Tuning an antibody against a ribosome hibernation promoting factor

The starting design is an antibody Fv modelled against ribosome hibernation promoting factor from Bacteroidota. Its heavy-chain loops gather around a target loop and the adjoining strand, while the light chain sits beside a neighbouring helix. All structures and binding outcomes here are computed predictions, with no measurements behind them.

Target sequence: MNVKLNVRSVNFDADRKLINFIQERLNKLTHFFDRIIEADVYLKVDNNHEIENKTVEIRLMIPGNDLFAKKTAKNFEAATDEVTEALRRQAKKRKEKVWGVQ

Starting design: VH: EVQLVESGGGLVKPGGSLRLSCAASGFNFGLAMMHWVRQTPEKRLEWVATITSLEGETYFPDSVKGRFTISRDNAKNSLYLQMNSLRAEDTAVYYCARLPNIFNINYITTGDVWGQGTTVTVSS VL: DIVMTQTPLSLSVTPGQPASISCKSSQRLLDFFGYTLLNWYLQKPGQSPQLLIYYASNRFSGVPDRFSGSGSGTDFTLKISRVEAEDVGVYYCMQTLEEPLTFGGGTKVEIK

A model of the two together, with the target as the first chain:
Amino acid sequence: MNVKLNVRSVNFDADRKLINFIQERLNKLTHFFDRIIEADVYLKVDNNHEIENKTVEIRLMIPGNDLFAKKTAKNFEAATDEVTEALRRQAKKRKEKVWGVQ
Amino acid sequence: EVQLVESGGGLVKPGGSLRLSCAASGFNFGLAMMHWVRQTPEKRLEWVATITSLEGETYFPDSVKGRFTISRDNAKNSLYLQMNSLRAEDTAVYYCARLPNIFNINYITTGDVWGQGTTVTVSS
Amino acid sequence: DIVMTQTPLSLSVTPGQPASISCKSSQRLLDFFGYTLLNWYLQKPGQSPQLLIYYASNRFSGVPDRFSGSGSGTDFTLKISRVEAEDVGVYYCMQTLEEPLTFGGGTKVEIK
């Protein structure tokens, strides 16, 4: 199942293969959310003096609220994996809150 | 002013080699995905090579794969095409180009630039 | 490879009259993100190609509004509502959905 994805790169020409990588990682989040409406993804390259200067920001739109995560790494693939893990942890925390203590 | 200027074309015999250069100015070359596109004598346009902006990955059609190499020197704002084992069908005007990239937030102002072209003739 | 087929091969138009150019692809040009990856270029005599329409229907910066693009799936059309002398040249469609990137064979537009 493909998450509806809106991707923007800031100041650089993004490779479609990178975008496909992000799509596949976000599709895995459907195991942790009942419904994902869409995801907004921003890709940034910061100052070239730093080794870790590739930032991925994701706003995940789900019923009732938006979730957000932002990570910086050596490359966009690593940053994407960190962001999706952060979003997965937010999903687990929400289910525990709703299911166990309301 | 945004500009691409190709050079290095000429007459070469089949089996020969030639190196094309493209000088870029007026935009952040290191952040741009760059392409080579050729136009045959029959006026057909053919994509020849792509090099990505950040990781420098390269892509080629089967017709030139293994014979052509694309490279960039971001410090010199320069793009290169090394053409080896040239054939008569490689005869064309070669353009360096930046093509539309919808993901780039600045797409509308910097999204499409072509040079004037450089002519390569492969003939005995 | 995605084959791009343009018709007609040439078109002779009275100034001020409309023109229509067809481009058909061998497969759908819709990507996962909902973009239709079909561009239109004009190559004027003695010049390099220049972008007119990107992603099927969006006019590039500085392109007159007499140019419009339409279509989805595999069938695409470039229309010029009123052809002017400066519109003479060869028009190409191009797909960027997958490698190899491929162009249509071109449509030559002339003023009669």

Antibody residues carry H: or L: for the heavy or light chain, and residues without a prefix belong to the target. Numbering runs sequentially along each chain. Every variant is built on the best design so far, called the reference, and compared with it.

1. H:S53E replaces a CDR-H2 serine that hydrogen bonds to the backbone of D13. The variant's predicted grip on the target loosens sharply, and the starting design remains the reference. No reliable pose emerges. Glutamate is longer than serine, cannot donate the same hydrogen bond and brings negative charge toward an acidic loop, any of which could explain the loss.

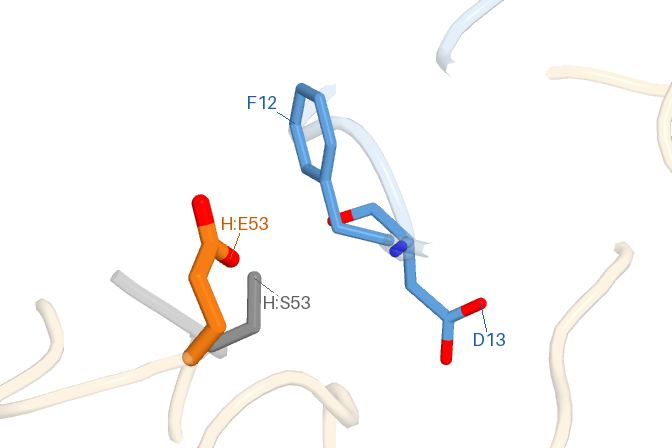
H:S53E laid onto the earlier pose, with the old side chain in gray, the new one in orange and target residues F12 and D13 in blue. Here and below, any dashes link polar atoms that lie close in one sampled model; a bond that most other predictions lack is treated as absent in the text.

2. H:T52K changes a CDR-H2 threonine resting against D15, and H:R98Y replaces the CDR-H3 arginine that forms a salt bridge with D13. If both are introduced, binding is predicted to weaken greatly, so neither is kept. The binder's placement becomes uncertain. Losing the salt bridge is a plausible cause, although the lysine may also fit poorly.

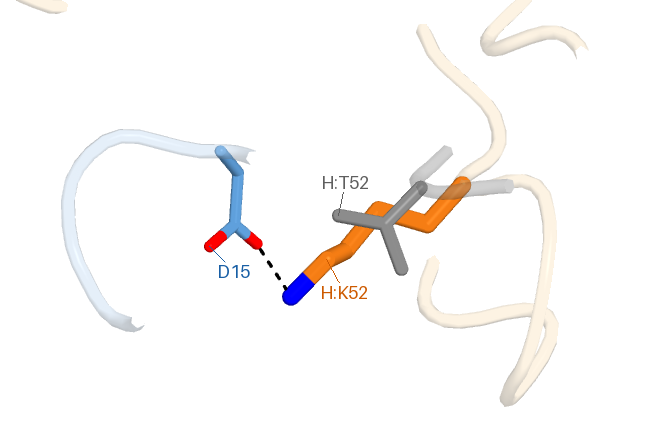
H:T52K beside target residue D15.

3. L:D31N removes the charge from a CDR-L1 aspartate paired with R16. The modelled complex binds about as tightly as the reference, which stays in place. The asparagine makes no lasting contact, but L:E99 now forms a salt bridge with R16 and L:F32 meets N2. This change of partners may make up for the lost pairing.

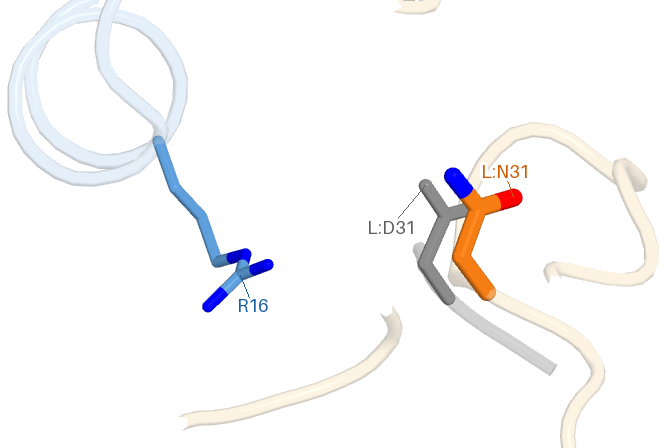
L:D31N beside target residue R16.

4. H:F103K alters a CDR-H3 residue that lies against V7, A14, R16 and I19 and hydrogen bonds through its backbone to S9. It comes with L:F32P, at a CDR-L1 position that only grazes N2, N20 and Q23. Compared with the reference, the pair is predicted to reduce affinity greatly and is dropped. There is no dependable pose to inspect. Lysine probably suits neither the hydrophobic patch nor the positive R16, and proline could distort its own loop.

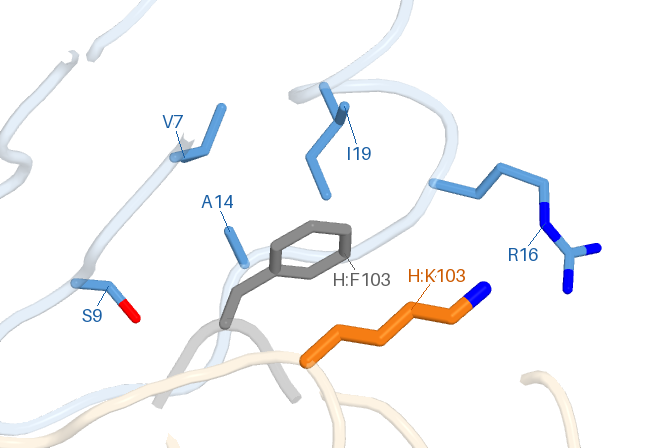
H:F103K with target residues V7, S9, A14, R16 and I19.

5. H:F103V changes only the phenylalanine that covers V7, A14, R16 and I19. The predicted grip loosens, and the reference is retained. The new contacts cannot be assigned with confidence, but the result suggests that being hydrophobic is not enough here. A short, branched valine probably cannot span the surface that the ring covers.

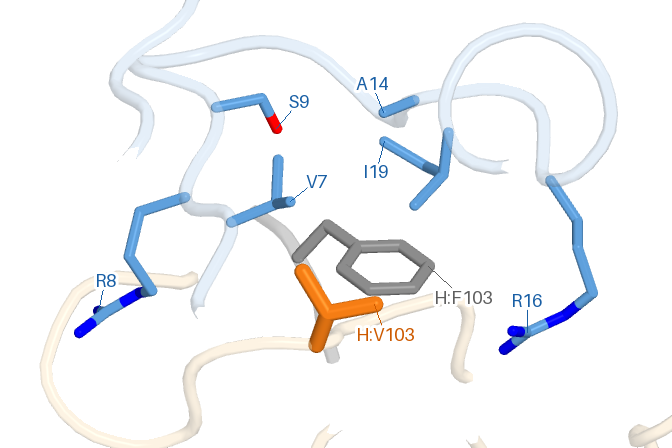
H:F103V laid onto the earlier pose, with target residues V7, R8, S9, A14, R16 and I19.

6. H:L31R replaces a CDR-H1 leucine that touches N11 and F12 and shares a backbone hydrogen bond with D13, while H:F103W enlarges the ring beside A14 and I19. With both introduced, binding is expected to weaken severely, and the variant is set aside. It has no convincing pose. Either bulky side chain might crowd the interface, and the pair does not reveal which matters more.

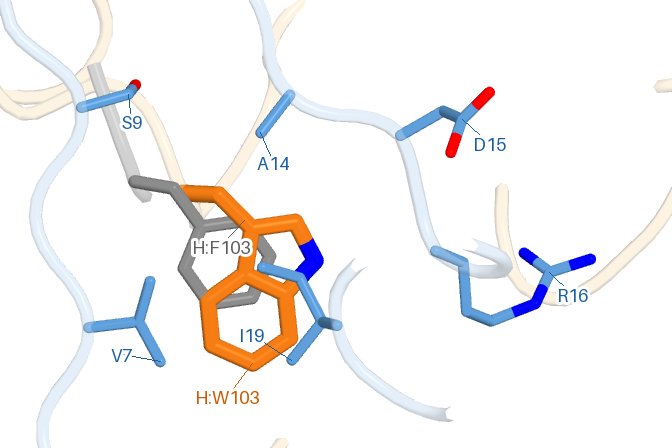
H:F103W with target residues V7, S9, A14, D15, R16 and I19.

7. H:L31G removes the leucine side chain that lies against N11 and F12. The modelled complex binds more tightly than the reference, and this variant takes over that role. Glycine keeps the backbone hydrogen bond with D13. Elsewhere, H:N28 gains a hydrogen bond to the N11 backbone, H:N106 loses its bond to N11, and L:F32 meets N2. The backbone seems to be the useful part of this position, and glycine may let the loop settle more comfortably.

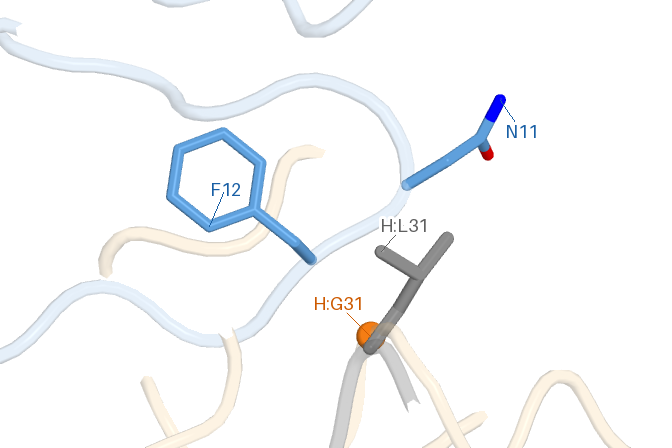
H:L31G with target residues N11 and F12.

8. L:F33W enlarges a CDR-L1 ring that contacts the target's L5 and I19. Compared with the new reference, it is predicted to preserve affinity, and it is not carried forward. Tryptophan keeps I19 but loses L5, while L:D31 settles against R16. The extra bulk appears to trade contacts without a net benefit.

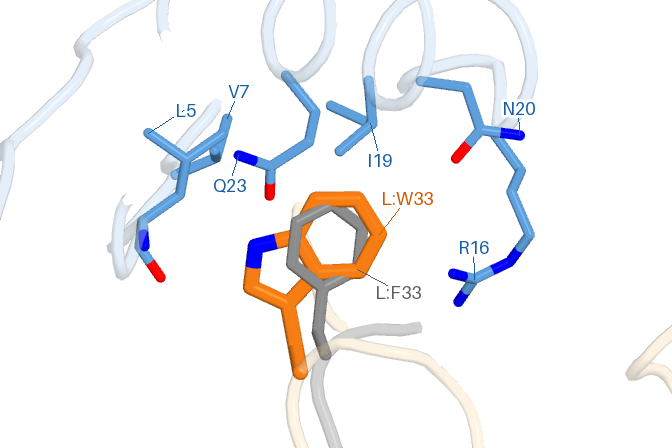
L:F33W with target residues L5, V7, R16, I19, N20 and Q23.

9. H:R98D reverses the charge of the arginine paired with D13, and L:F32Y adds a hydroxyl to a ring now touching N2 and Q23. The computed grip loosens drastically, so the reference stands. Although no trustworthy pose is available, an aspartate facing D13 would be expected to turn attraction into repulsion. The tyrosine's share of the result is unknown.

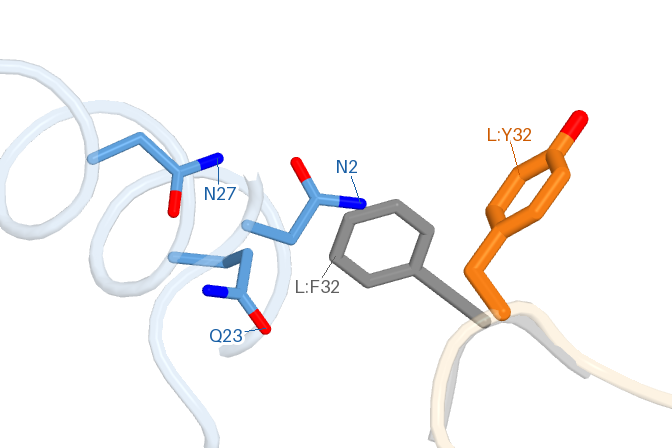
L:F32Y laid onto the earlier pose, with target residues N2, Q23 and N27.

10. H:I102T puts a smaller, polar residue at a CDR-H3 position that only brushes R8. If it is introduced, predicted binding weakens greatly, so isoleucine stays. The variant has no reliable pose, and the faint original contact does not explain such a large loss. One possibility is that isoleucine supports the shape of the loop, positioning the neighbours that do engage the target.

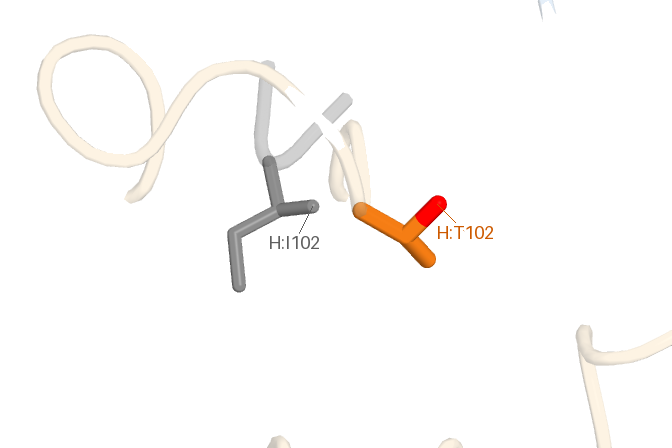
H:I102T, with no target residue close enough to be drawn.

11. H:R98K exchanges the salt-bridge partner of D13 for another positive residue, and H:N106G removes a CDR-H3 side chain that now scarcely reaches N11. The complex is predicted to bind far less tightly than the reference, and both mutations are discarded. Its geometry is uncertain. Lysine may lack the reach and hydrogen-bonding pattern of arginine, or glycine may make the loop too flexible.

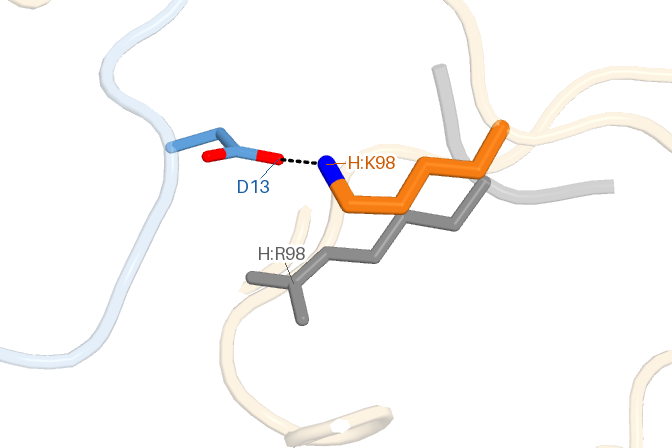
H:R98K beside target residue D13.

12. L:D31E lengthens an aspartate that has only marginal contact with R16 in this reference, and L:F32H replaces the ring lying against N2 and Q23. Together they are predicted to preserve affinity, leaving the reference unchanged. Glutamate finds no steady partner, histidine rests against R16, and H:N106 touches N11. This part of CDR-L1 seems able to rearrange at little cost.

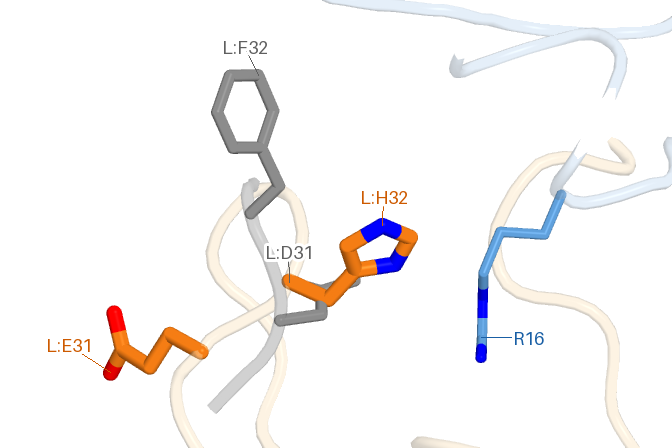
L:F32H and L:D31E near target residue R16, with the old binder laid onto the new pose.

13. H:Y59F removes the hydroxyl from a CDR-H2 tyrosine that hydrogen bonds to D15 and leans on K17. H:I105R changes a CDR-H3 residue that sits against S9 and pairs with its backbone. The predicted grip loosens greatly, and neither mutation is kept. With no clear pose, the explanation is tentative: phenylalanine cannot make the bond to D15, and arginine would bring positive charge near R8.

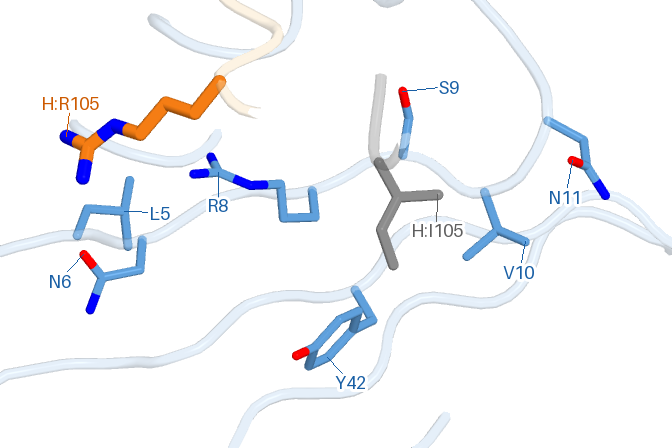
H:I105R laid onto the earlier pose, with target residues L5, N6, R8, S9, V10, N11 and Y42.

14. H:M33R replaces a CDR-H1 methionine that lies against D13 and D15 and hydrogen bonds to D13 through its backbone. If arginine is introduced, binding is expected to weaken, so methionine stays. Arginine keeps the D13 contacts and forms a salt bridge with D15, but H:Y59 loses its hydrogen bond to that residue. The new charge pair apparently fails to repay the cost of fitting a long, charged side chain into an occupied site.

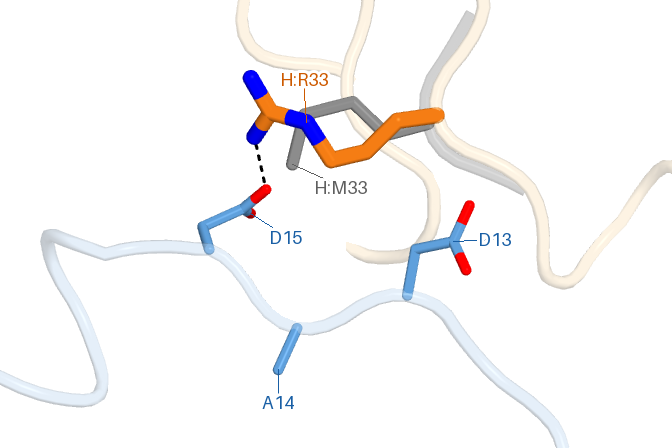
H:M33R with target residues D13, A14 and D15.

15. L:F33L swaps the ring touching the target's L5 and I19 for a smaller aliphatic side chain. The modelled complex binds more tightly and becomes the reference, carrying H:L31G with it. Leucine retains the L5 contact, while neighbouring L:F32 leaves N2 and picks up I19 and N20. Where tryptophan brings no gain, the smaller residue may give the loop room to fit against the helix.

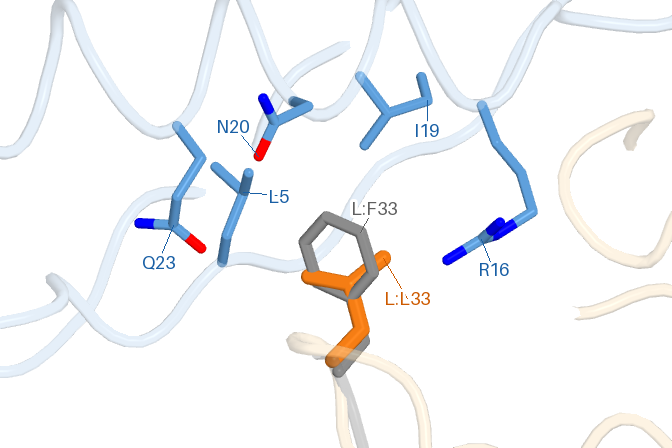
L:F33L with target residues L5, R16, I19, N20 and Q23.

16. H:F103Y adds a hydroxyl to the ring contacting A14, R16 and I19, and L:F32I replaces the ring contacting I19, N20 and Q23. Compared with the reference, the pair is predicted to enhance affinity, and both are carried forward. Tyrosine keeps A14, I19 and the backbone bonds to S9, while isoleucine keeps N20 and Q23. L:L33 gains V7 and I19, and H:I105 gains V10, although R16 loses its contacts with H:Y103, L:D31 and L:L37. Better hydrophobic packing may outweigh those losses, but neither mutation can be credited alone.

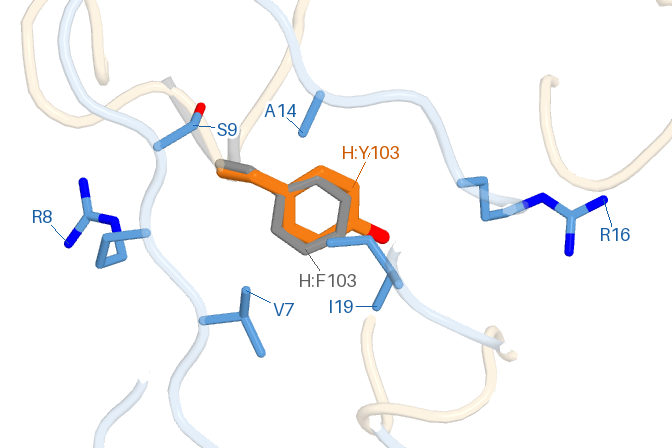
H:F103Y with target residues V7, R8, S9, A14, R16 and I19.

17. H:M33I puts a branched side chain in place of the methionine beside D13 and D15, and H:T109E adds charge at a CDR-H3 position with no persistent target contact. The predicted grip neither tightens nor loosens appreciably, so the reference holds. Isoleucine reproduces the methionine's contacts, and glutamate stays unengaged. H:N28 and H:N104 gain packing against N11, perhaps offsetting the lost hydrogen bond from H:Y59 to D15 and salt bridge from L:E99 to K17.

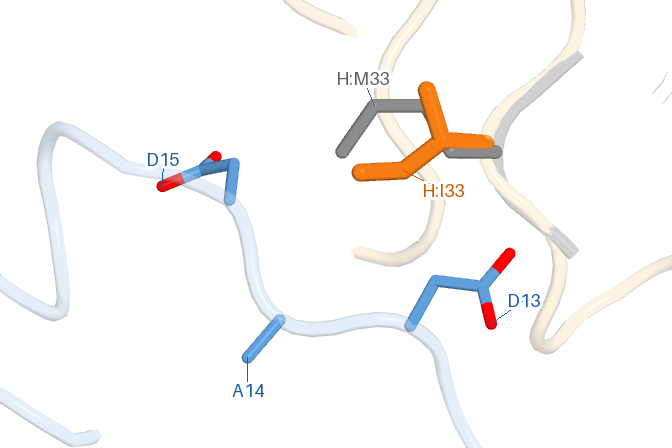
H:M33I with target residues D13, A14 and D15.

18. H:I108Y places an aromatic ring at another CDR-H3 position that makes no stable contact with the target. If it is introduced, predicted binding stays about the same, and the reference is kept. Tyrosine also finds no lasting partner, and H:I105 loses its contact with V10. The position probably lies too far toward the edge of the interface for the ring to matter much.

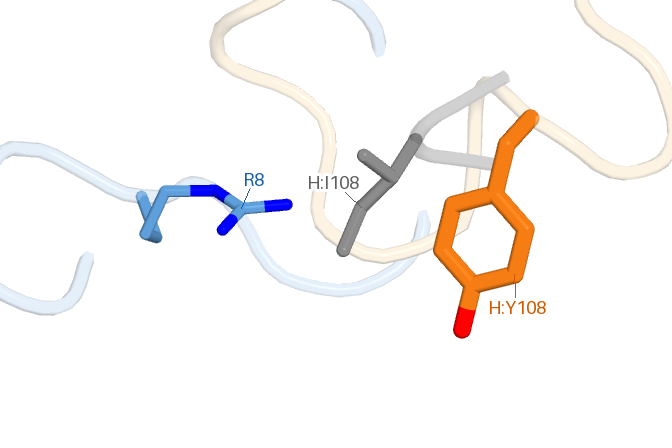
H:I108Y near target residue R8.

The best design overall is variant 16, which combines H:L31G, H:F103Y, L:F32I and L:F33L. It is predicted to bind far better than the starting design, and its interface is modelled with confidence.

Final design: VH: EVQLVESGGGLVKPGGSLRLSCAASGFNFGGAMMHWVRQTPEKRLEWVATITSLEGETYFPDSVKGRFTISRDNAKNSLYLQMNSLRAEDTAVYYCARLPNIYNINYITTGDVWGQGTTVTVSS VL: DIVMTQTPLSLSVTPGQPASISCKSSQRLLDILGYTLLNWYLQKPGQSPQLLIYYASNRFSGVPDRFSGSGSGTDFTLKISRVEAEDVGVYYCMQTLEEPLTFGGGTKVEIK

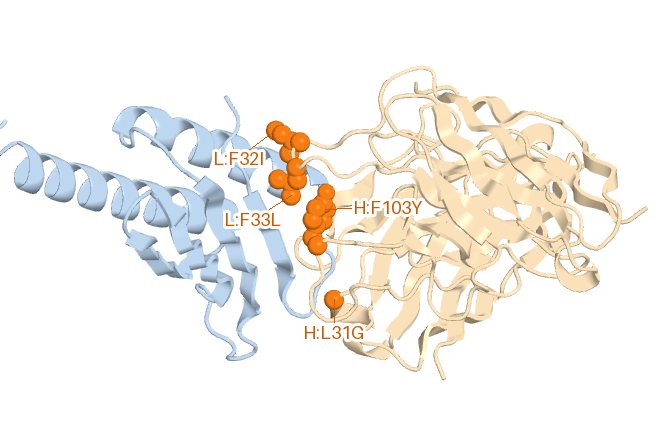
The whole final complex, with the target in pale blue, the binder in pale orange and the side chains that differ from the start as orange spheres.

The predictions favor a binder that surrounds D13 with well-placed polar groups. H:R98 supplies the salt bridge, H:S53 bonds to the target backbone, and H:N101 and H:N104 extend the network along the loop from F12 to A14. H:G31 and H:M33 bond through their own backbones. Glycine is preferred to leucine at the former, while the latter suits an uncharged, hydrophobic side chain. Nearby, H:L54 covers F12, V45 and F76, and H:Y59 reaches D15 and K17, though no variant isolates the value of either.

Along the strand and helix, the predictions favor backbone pairing with S9 and hydrophobic side chains of matching size. That means a phenylalanine or tyrosine at H:103, with isoleucine retained at H:102 and H:105. In the light chain, leucine is favored at L:33, and isoleucine at L:32 works in combination with H:Y103. The salt bridge from L:D31 to R16 appears dispensable, and H:108 and H:109 tolerate the changes tried.

The changes to avoid are glutamate at H:53, arginine at H:33, valine at H:103 and threonine at H:102, each of which lowers predicted affinity by itself. Replacing H:R98 also looks risky, although it is only ever changed alongside another mutation. Overall, the predictions favor preserving the polar network around D13 and refining the fit beside it over adding new charges.